# Mutating an antibody Fv against a Gallaecimonas transcriptional regulator

Target, a transcriptional regulator from Gallaecimonas (possibly one domain of it; residues unprefixed): MNQSLQFLDAAVFDEASGSIRLDATFNGWRIPCYFHASWFDESQLLAAQADDLINREQLRMEDVIEEALAAEALDVQGELHFD

Starting Fv (heavy chain H: and light chain L:, each numbered sequentially): VH: QVQLQESGPGLVKPSETLSLTCTVSGGSISSGGYYWGWIRQPPGKGLEWIGSIDYRGRTNYNPSLKSRVTISVDTSKNQFSLKMNSMTAADTAVYYCARILHVRVRDVGDRYLSVSKYWGQGTLVTVSS VL: QSALTQPPSVSGAPGQRVAISCTGSSANIGAGNYVHWYQQLPRTAPKLLIYGNSNRPSGVPDRFSGSQSGTSASLVITGLQPEDEADYFCQSYDNSLNLQVFGTGTKVTVL

Computed backbone of the complex, before any changes:
């Protein structure tokens, strides 16, 4: 990896969006990344599910974040969203 | 890097079932959050999306082909497969497998970036009696 | 069957500029979904040439450029070279079908 991509914080349930949030740090910039219920094949995410989903899915989440950054898929708020 | 390779018979009789397998190397189906797709191309013609599958077995099919198509995944072998029933001469084509990145870009409404970066080299399937 | 519309063929002499149009609908390009372009040399798999409307992957010459406006997209090749003789396909995502949709393909001939 020639550019500095790091995941310095643990993924968490984000109550405001009802999604699992995993922040990337890319070349010194914080990139909020949101994984919505349908990405996990759920109709809705609950806080009680979050640790289990994160434990099972975090490597997959990190992998697609890296590829989406390479594809320059940030939205107008500087965020990534996965469904 | 990720590499994909199609395998299966090159000749299928009319009305029979095509069965193809895509073997993934340089990456893991179970460790990535990608979709894995099948696309075909009749000789001298354009590309047609057949369908896709993720590591959990969740599928998405082209509605025009859905009644004849089954896509499956075997994460222990790092493979995914295509079965297509009731083959006819119109199904003669080169069949490709591919890895799909799918991202939602939030703007004034949702927009999607959905791209196939890695492709297999393709396998010709001829439907002939 | 939904497809993006491309001209069947375009041609140019070496060094010239050619442009390939890709016309979609409000369900795909017109919804703001990104357009990608693939180059397909004879008897080979498609190769990603342009992604995200206008970005070039590493190794793709800067004489290839892409753009998008409204329901349409365009691939431009400047300084046309003999090795550019190939089929070119655009591709986007269709919100109605929830699938990738491909263009009809354009054969580029170098005279």
């Amino acid at each position: 990896m020639n550019q500095s991509l790091q995941f310095l914080d643990a993924a968490v349930f984000d109550e405001a969006s009802g999604s699992i949030r995993l922040d990337a740090t890319f070349n010194g910039w914080r990139i909020p990344c949101y994984f919505h219920a349908s990405w996990f094949d759920e109709s809705q995410l609950l806080a009680a599910q979050a640790d289990d989903l994160i434990n099972r899915e975090q490597l997959r989440m990190e992998d697609v974040i890296e590829e989406a950054l390479a594809a320059e898929a940030l939205d107008v708020q500087g965020e990534l969203h996965f469904d | 890097q990720v590499q994909l390779q199609e395998s299966g018979p090159g000749l299928v009789k009319p009305s029979e079932t095509l069965s193809l397998t895509c073997t993934v190397s340089g990456g893991s189906i179970s460790s990535g959050g990608y979709y894995w797709g099948w696309i075909r191309q009749p000789p001298g013609k354009g590309l047609e999306w057949i369908g896709s599958i993720d590591y959990r077995g969740r599928t998405n099919y082209n509605p025009s082909l859905k009644s004849r198509v089954t896509i499956s995944v075997d994460t222990s072998k790092n493979q995914f497969s295509l079965k297509m029933n009731s083959m006819t001469a119109a199904d003669t084509a080169v069949y490709y497998c591919a890895r799909i990145l799918h991202v939602r870009v939030r703007d004034v409404g949702d927009r999607y970036l959905s791209v196939s970066k890695y492709w297999g080299q393709g396998t010709l399937v001829t439907v002939s009696s | 069957q939904s497809a993006l519309t491309q001209p069947p063929s375009v041609s140019g002499a070496p060094g010239q500029r050619v442009a390939i149009s890709c016309t979609g609908s409000s369900a795909n390009i017109g919804a703001g979904n990104y357009v990608h372009w693939y180059q397909q040399l004879p008897r080979t798999a498609p190769k990603l040439l342009i992604y995200g409307n206008s970005n070039r992957p590493s190794g793709v010459p800067d004489r290839f450029s892409g753009s998008q406006s409204g329901t349409s997209a365009s691939l431009v090749i400047t300084g046309l070279q003999p090795e550019d003789e190939a089929d070119y396909f655009c591709q986007s995502y269709d919100n109605s079908l929830n699938l990738q949709v491909f263009g009809t393909g354009t054969k580029v001939t170098v005279l």

All structures and binding changes described here were predicted by computation, not measured.

Mutant 1. Relative to the starting design, L:G52S was predicted to strengthen the association with the target. The glycine in CDR-L2 had made no lasting contact, whereas serine hydrogen-bonded to the backbone of the target's Ala71. L:Asn55 also gained a hydrogen bond to Glu72, although H:Leu101 lost its contact with Val64. A small polar side chain probably suited the backbone at this helix end. The mutant became the running best.

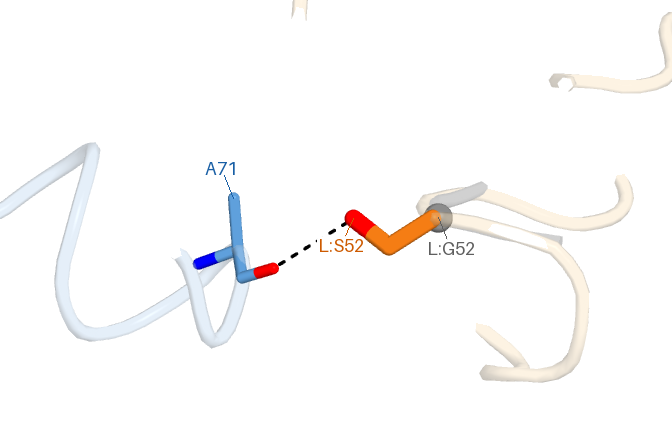
L:G52S beside target Ala71, with the old side chain gray, the new one orange and the target blue. Throughout, dashed lines are the polar contacts of just the one model drawn; some don't hold up in repeat predictions, and the text doesn't count them.

Mutant 2. The binder bearing H:R99H and H:R104H was expected to engage the target far less tightly than the running best. These CDR-H3 arginines had formed salt bridges with Glu67 and Asp83, respectively, and H:Arg104 had also hydrogen-bonded to His36 and the His81 backbone. No reliable pose emerged, but histidine, shorter and mostly neutral, would be unlikely to preserve either salt bridge. Both mutations were dropped.

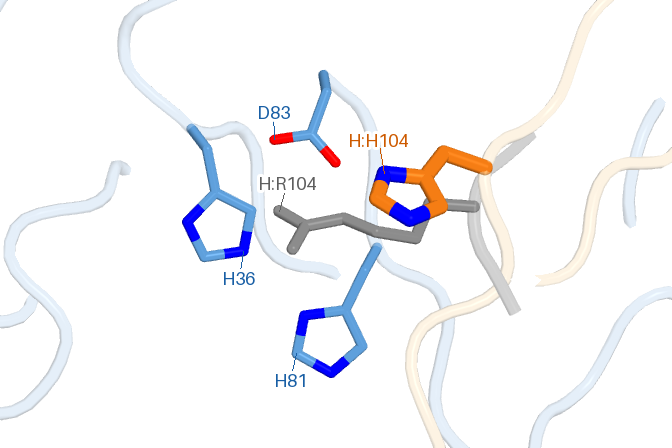
H:R104H with target His36, His81 and Asp83.

Mutant 3. The H:G33R and H:L113G variant's affinity was estimated to be far lower than that of the running best. H:Gly33 in CDR-H1 had grazed Trp39, Arg60, Asp63 and Val64, while H:Leu113 in CDR-H3 had rested on Ala71. The mutant could not be placed with confidence. Arginine may have crowded a tight space, or glycine may have removed useful hydrophobic contact. Neither was kept.

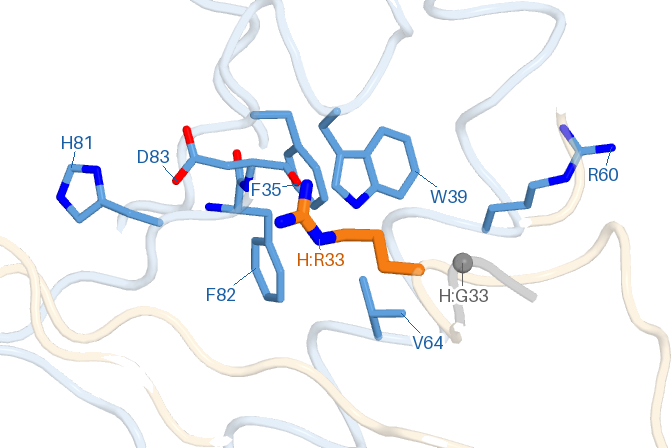
H:G33R laid onto the earlier pose, among target residues including Trp39, Arg60, Val64 and Phe82.

Mutant 4. Relative to the running best, H:R99Y with L:S52T weakened the modelled association. The original residues had supplied the salt bridge to Glu67 and the hydrogen bond to the Ala71 backbone. The new contacts were uncertain, but tyrosine lacks the positive charge, and threonine's extra methyl group might have disturbed the hydroxyl's placement. The pair was discarded.

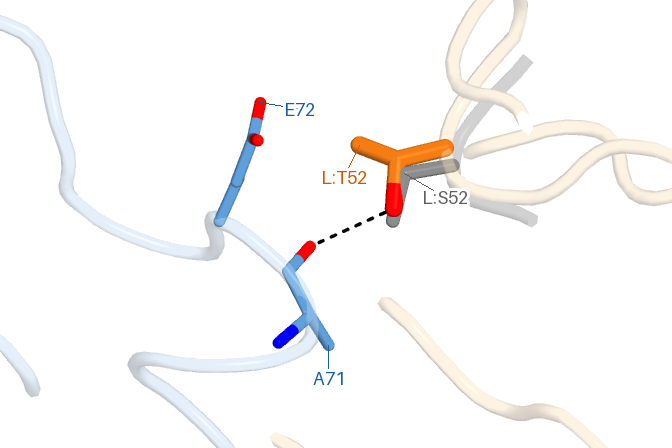
L:S52T with target Ala71 and Glu72.

Mutant 5. The binder bearing H:Y35F, H:L101Y and H:L113F was predicted to engage the target much less tightly than the running best. H:Tyr35 in CDR-H1 had hydrogen-bonded to the Asp83 backbone, and the CDR-H3 leucines had lain against Glu67 and Ala71. Without a dependable pose, the missing hydroxyl and the bulk of two rings against the target helix were both plausible causes. None was retained.

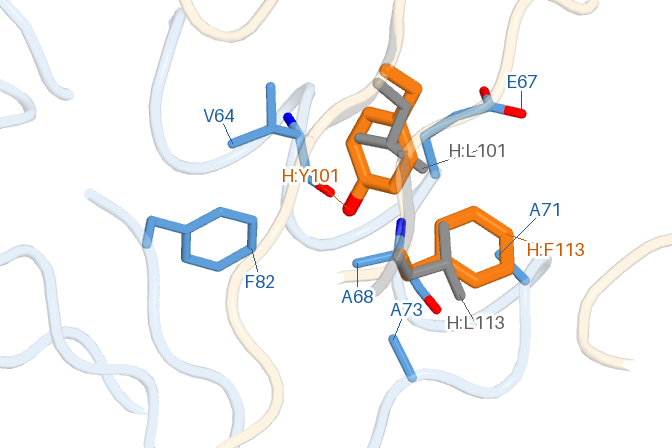
H:L101Y and H:L113F laid onto the earlier pose, near target Val64, Glu67, Ala68 and Ala71.

Mutant 6. The H:S30N and H:Y55A variant's computed affinity fell far below that of the running best. H:Ser30 in CDR-H1 had bonded to Arg60 through its backbone. H:Tyr55 in CDR-H2 had leaned on Arg60 and hydrogen-bonded to both it and Glu57. The binding mode was unresolved, though alanine could hardly have replaced the ring and its hydroxyl. The running best stood.

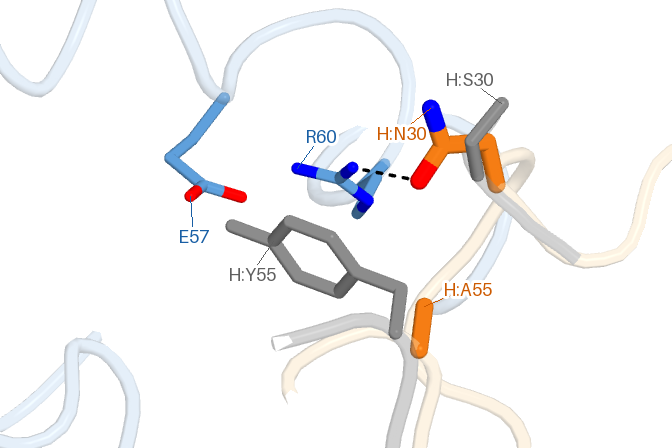
H:Y55A and H:S30N with target Glu57 and Arg60.

Mutant 7. Relative to the running best, H:G32R with H:R106D was predicted to weaken the association. H:Gly32 in CDR-H1 had only brushed Arg60 and Asp63. The arginine lay against Trp39, bonded to its backbone and formed salt bridges with Asp41 and Glu57, but sat near the positive Arg60. In CDR-H3, H:Asp106 exchanged packing against Asp75 and His81 for a backbone-to-backbone hydrogen bond with Glu79. The pose shifted, parting H:Ser30 from Arg60 and H:Tyr34 from Asp63. Those losses and the repulsion may have outweighed the gains, and the pair was dropped.

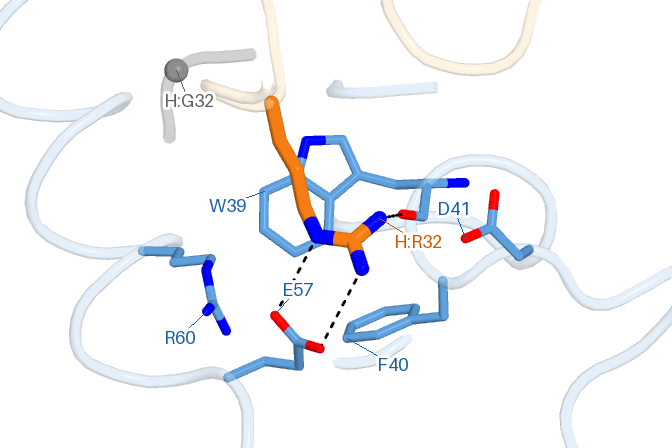
H:G32R with target Trp39, Asp41, Glu57 and Arg60, the old binder laid onto the new pose.

Mutant 8. The binder bearing H:Y34I and H:R99S was expected to hold the target far less tightly than the running best. H:Tyr34 in CDR-H1 had covered Asp63, Val64 and Glu67 and hydrogen-bonded to Asp63, while H:Arg99 had paired with Glu67. No trustworthy pose was found, possibly because two attachments to one helix had been removed together. Neither mutation went forward.

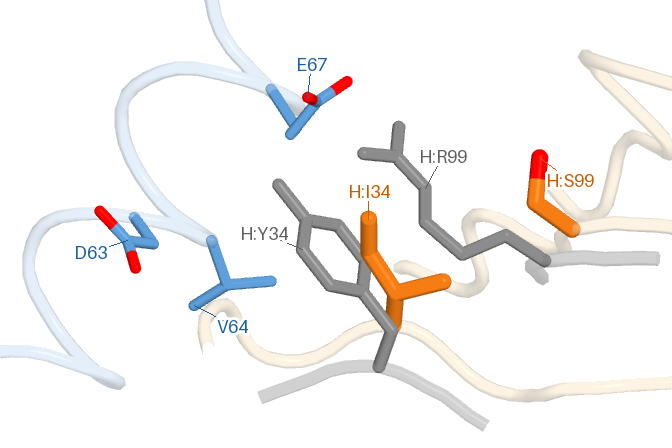
H:Y34I and H:R99S with target Asp63, Val64 and Glu67.

Mutant 9. The H:Y55F and H:R58I variant's affinity was estimated to be much lower than that of the running best. H:Tyr55 had hydrogen-bonded to Glu57 and Arg60, and H:Arg58 had bonded to the Ser38 backbone and formed a salt bridge with Asp41. The mutant's placement was uncertain, but nonpolar side chains presumably left CDR-H2 without these links. Both were rejected.

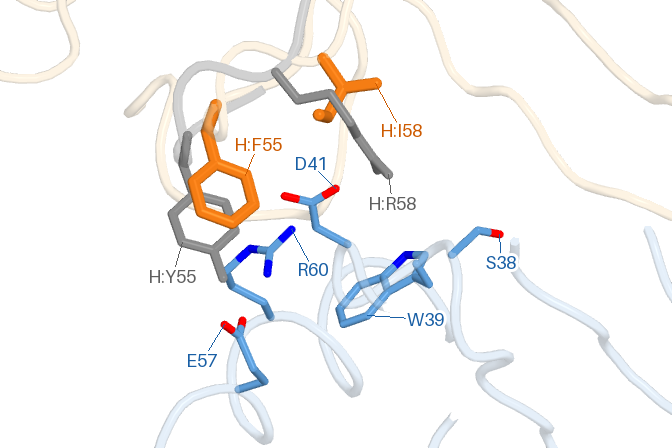
H:Y55F and H:R58I with target Ser38, Asp41, Glu57 and Arg60.

Mutant 10. Relative to the running best, H:Y55W with H:R106S greatly strengthened the predicted association. Tryptophan gave up the tyrosine's hydrogen bonds and settled against Trp39. H:Ser106 traded the arginine's contacts with Asp75 and His81 for backbone pairing with Glu79 in a target strand. As the pose shifted, H:Arg56 moved its hydrogen bonding from the Trp39 backbone to those of Ser38 and Asp83, and H:Tyr35 lost its bond to Asp83. Aromatic packing may have helped, but neither mutation was tested alone, and the Glu79 bond had also appeared in mutant 7. Both were carried forward.

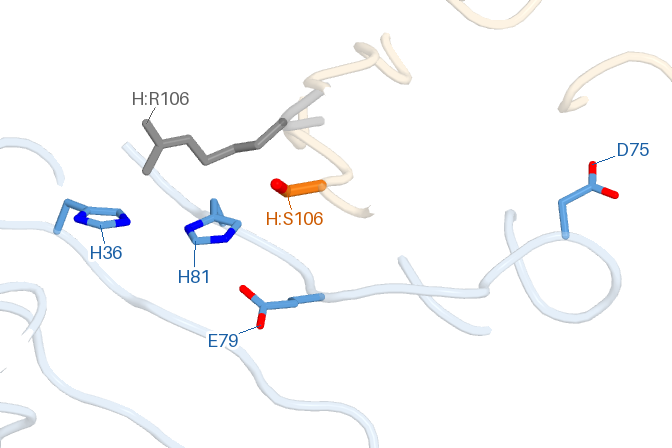
H:R106S with target His36, Asp75, Glu79 and His81.

Mutant 11. The binder bearing H:V108G and L:Y51L was predicted to engage the target more tightly than the running best. Neither valine nor glycine at the CDR-H3 position made a persistent contact. In the framework, L:Leu51 stayed against Ala71 but lost the tyrosine's packing and hydrogen bond at Ala70. The contacts did not explain the gain. This mutant became the running best.

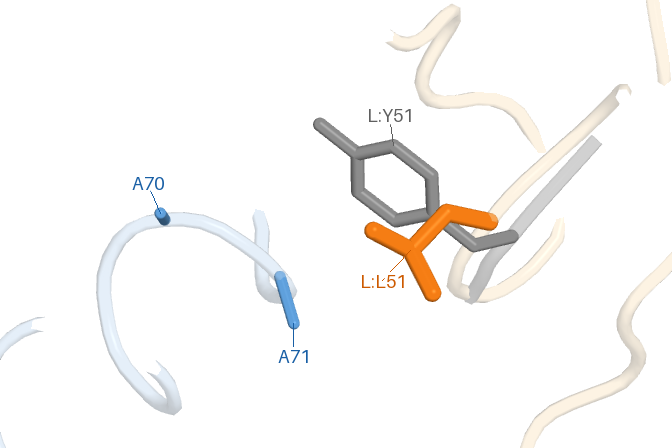
L:Y51L with target Ala70 and Ala71.

Mutant 12. The L:L51F variant's affinity was estimated to be close to that of the running best. Where leucine had rested on Ala71, phenylalanine merely skimmed Ala70 and Ala73. New contacts of H:Val105 with Leu74 and L:Asn55 with Ala73 may have compensated. Leucine was retained.

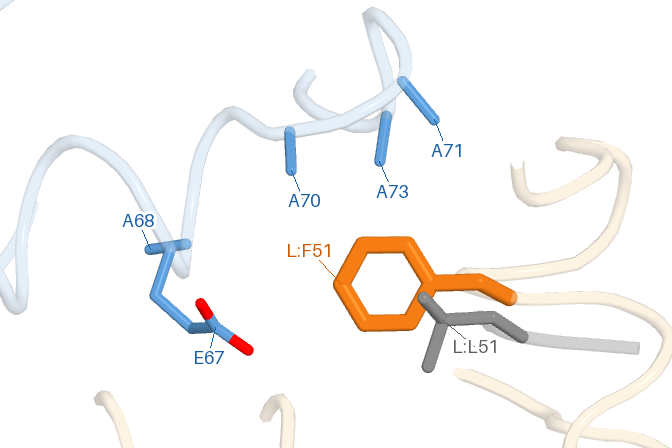
L:L51F near target Ala70, Ala71 and Ala73.

Mutant 13. Relative to the running best, H:V103R sharply weakened the computed association. This CDR-H3 valine had nestled against Leu80 and Phe82. Although no reliable pose was obtained, a long, charged side chain was probably a poor match for that hydrophobic patch. Valine stayed.

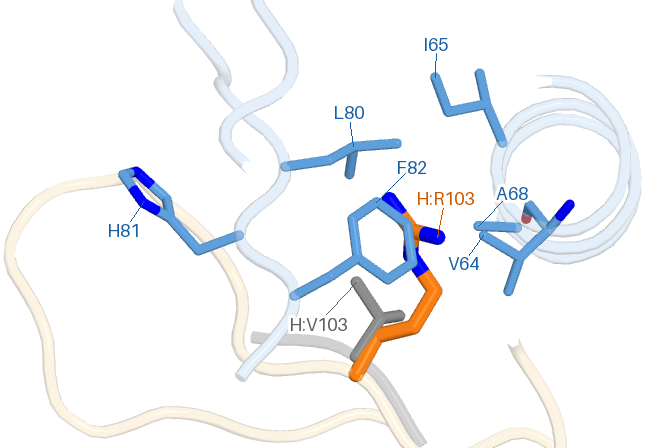
H:V103R laid onto the earlier pose, near target Val64, Ala68, Leu80 and Phe82.

Mutant 14. The binder bearing H:I100T, H:G109T and L:Y34E was expected to engage the target more tightly than the running best. The two CDR-H3 positions had no stable target contact before or after. L:Tyr34 in CDR-L1 had packed against and hydrogen-bonded to Glu72, whereas glutamate placed a like charge beside it. That change would ordinarily be unfavorable, so the contacts left the result unexplained. All three mutations were kept.

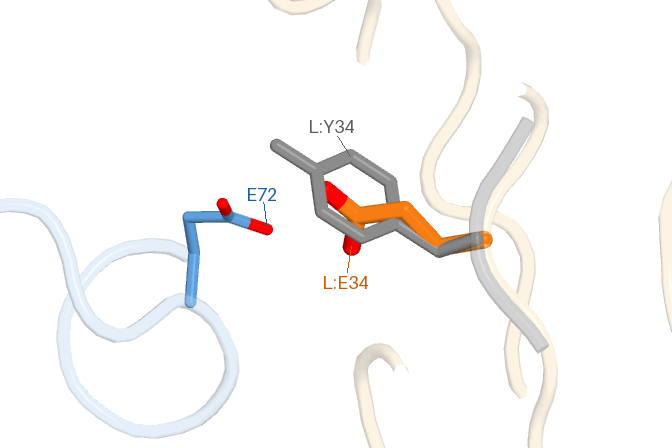
L:Y34E with target Glu72.

Mutant 15. The H:Y35Q, H:V105F and L:E34R variant's predicted affinity was far lower than that of the running best. H:Gln35 lost the tyrosine's faint contact with Asp83, H:Phe105 met Glu72 where valine had met Leu80, and L:Arg34 replaced the like-charge pairing at Glu72 with a salt bridge. H:Arg56 gained a salt bridge to Glu57, but both it and H:Trp55 came away from Trp39. Lost packing may have cost more than the charge pairs returned. None was adopted.

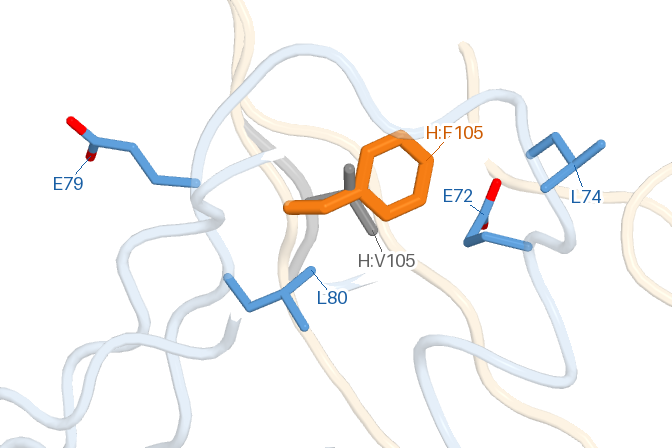
H:V105F with target Glu72, Leu74, Glu79 and Leu80.

The overall best was mutant 14, which had a confidently modelled interface and far stronger predicted binding than the start. It carried H:Y55W, H:I100T, H:R106S, H:V108G, H:G109T, L:Y34E, L:Y51L and L:G52S.

Final sequence: VH: QVQLQESGPGLVKPSETLSLTCTVSGGSISSGGYYWGWIRQPPGKGLEWIGSIDWRGRTNYNPSLKSRVTISVDTSKNQFSLKMNSMTAADTAVYYCARTLHVRVSDGTDRYLSVSKYWGQGTLVTVSS VL: QSALTQPPSVSGAPGQRVAISCTGSSANIGAGNEVHWYQQLPRTAPKLLILSNSNRPSGVPDRFSGSQSGTSASLVITGLQPEDEADYFCQSYDNSLNLQVFGTGTKVTVL

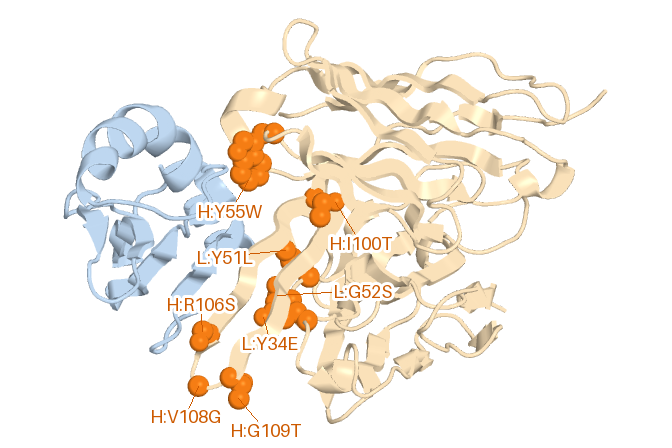
The final complex, with the target pale blue, the binder pale orange and side chains that differ from the start as orange spheres.

The predictions favored a compact hydrophobic residue at H:103 against Leu80 and Phe82, and a small hydrogen-bonding residue at L:52 facing the Ala71 backbone. Leucine and phenylalanine served about equally at L:51. Those preferences rested on single mutations, while the rest were inferred from combined mutations and contacts.

Along the target's helix, the favored design used H:Tyr34 at Asp63, leucines at H:101 and H:113, and the positive H:Arg99 and H:Lys117 at Glu67. Along the strand, H:Arg104 and H:Ser106 paired with the backbone while H:Val105 touched Leu80. A large aromatic at H:55 met Trp39 alongside H:Arg56, and H:Arg58, H:Arg104 and H:Arg111 matched Asp41, Asp83 and Glu72. The predictions disfavored a long, charged residue at H:103, as well as combinations that removed salt-bridging arginines, enlarged H:33 or the helix-facing leucines, or gained charge pairs at the expense of existing packing.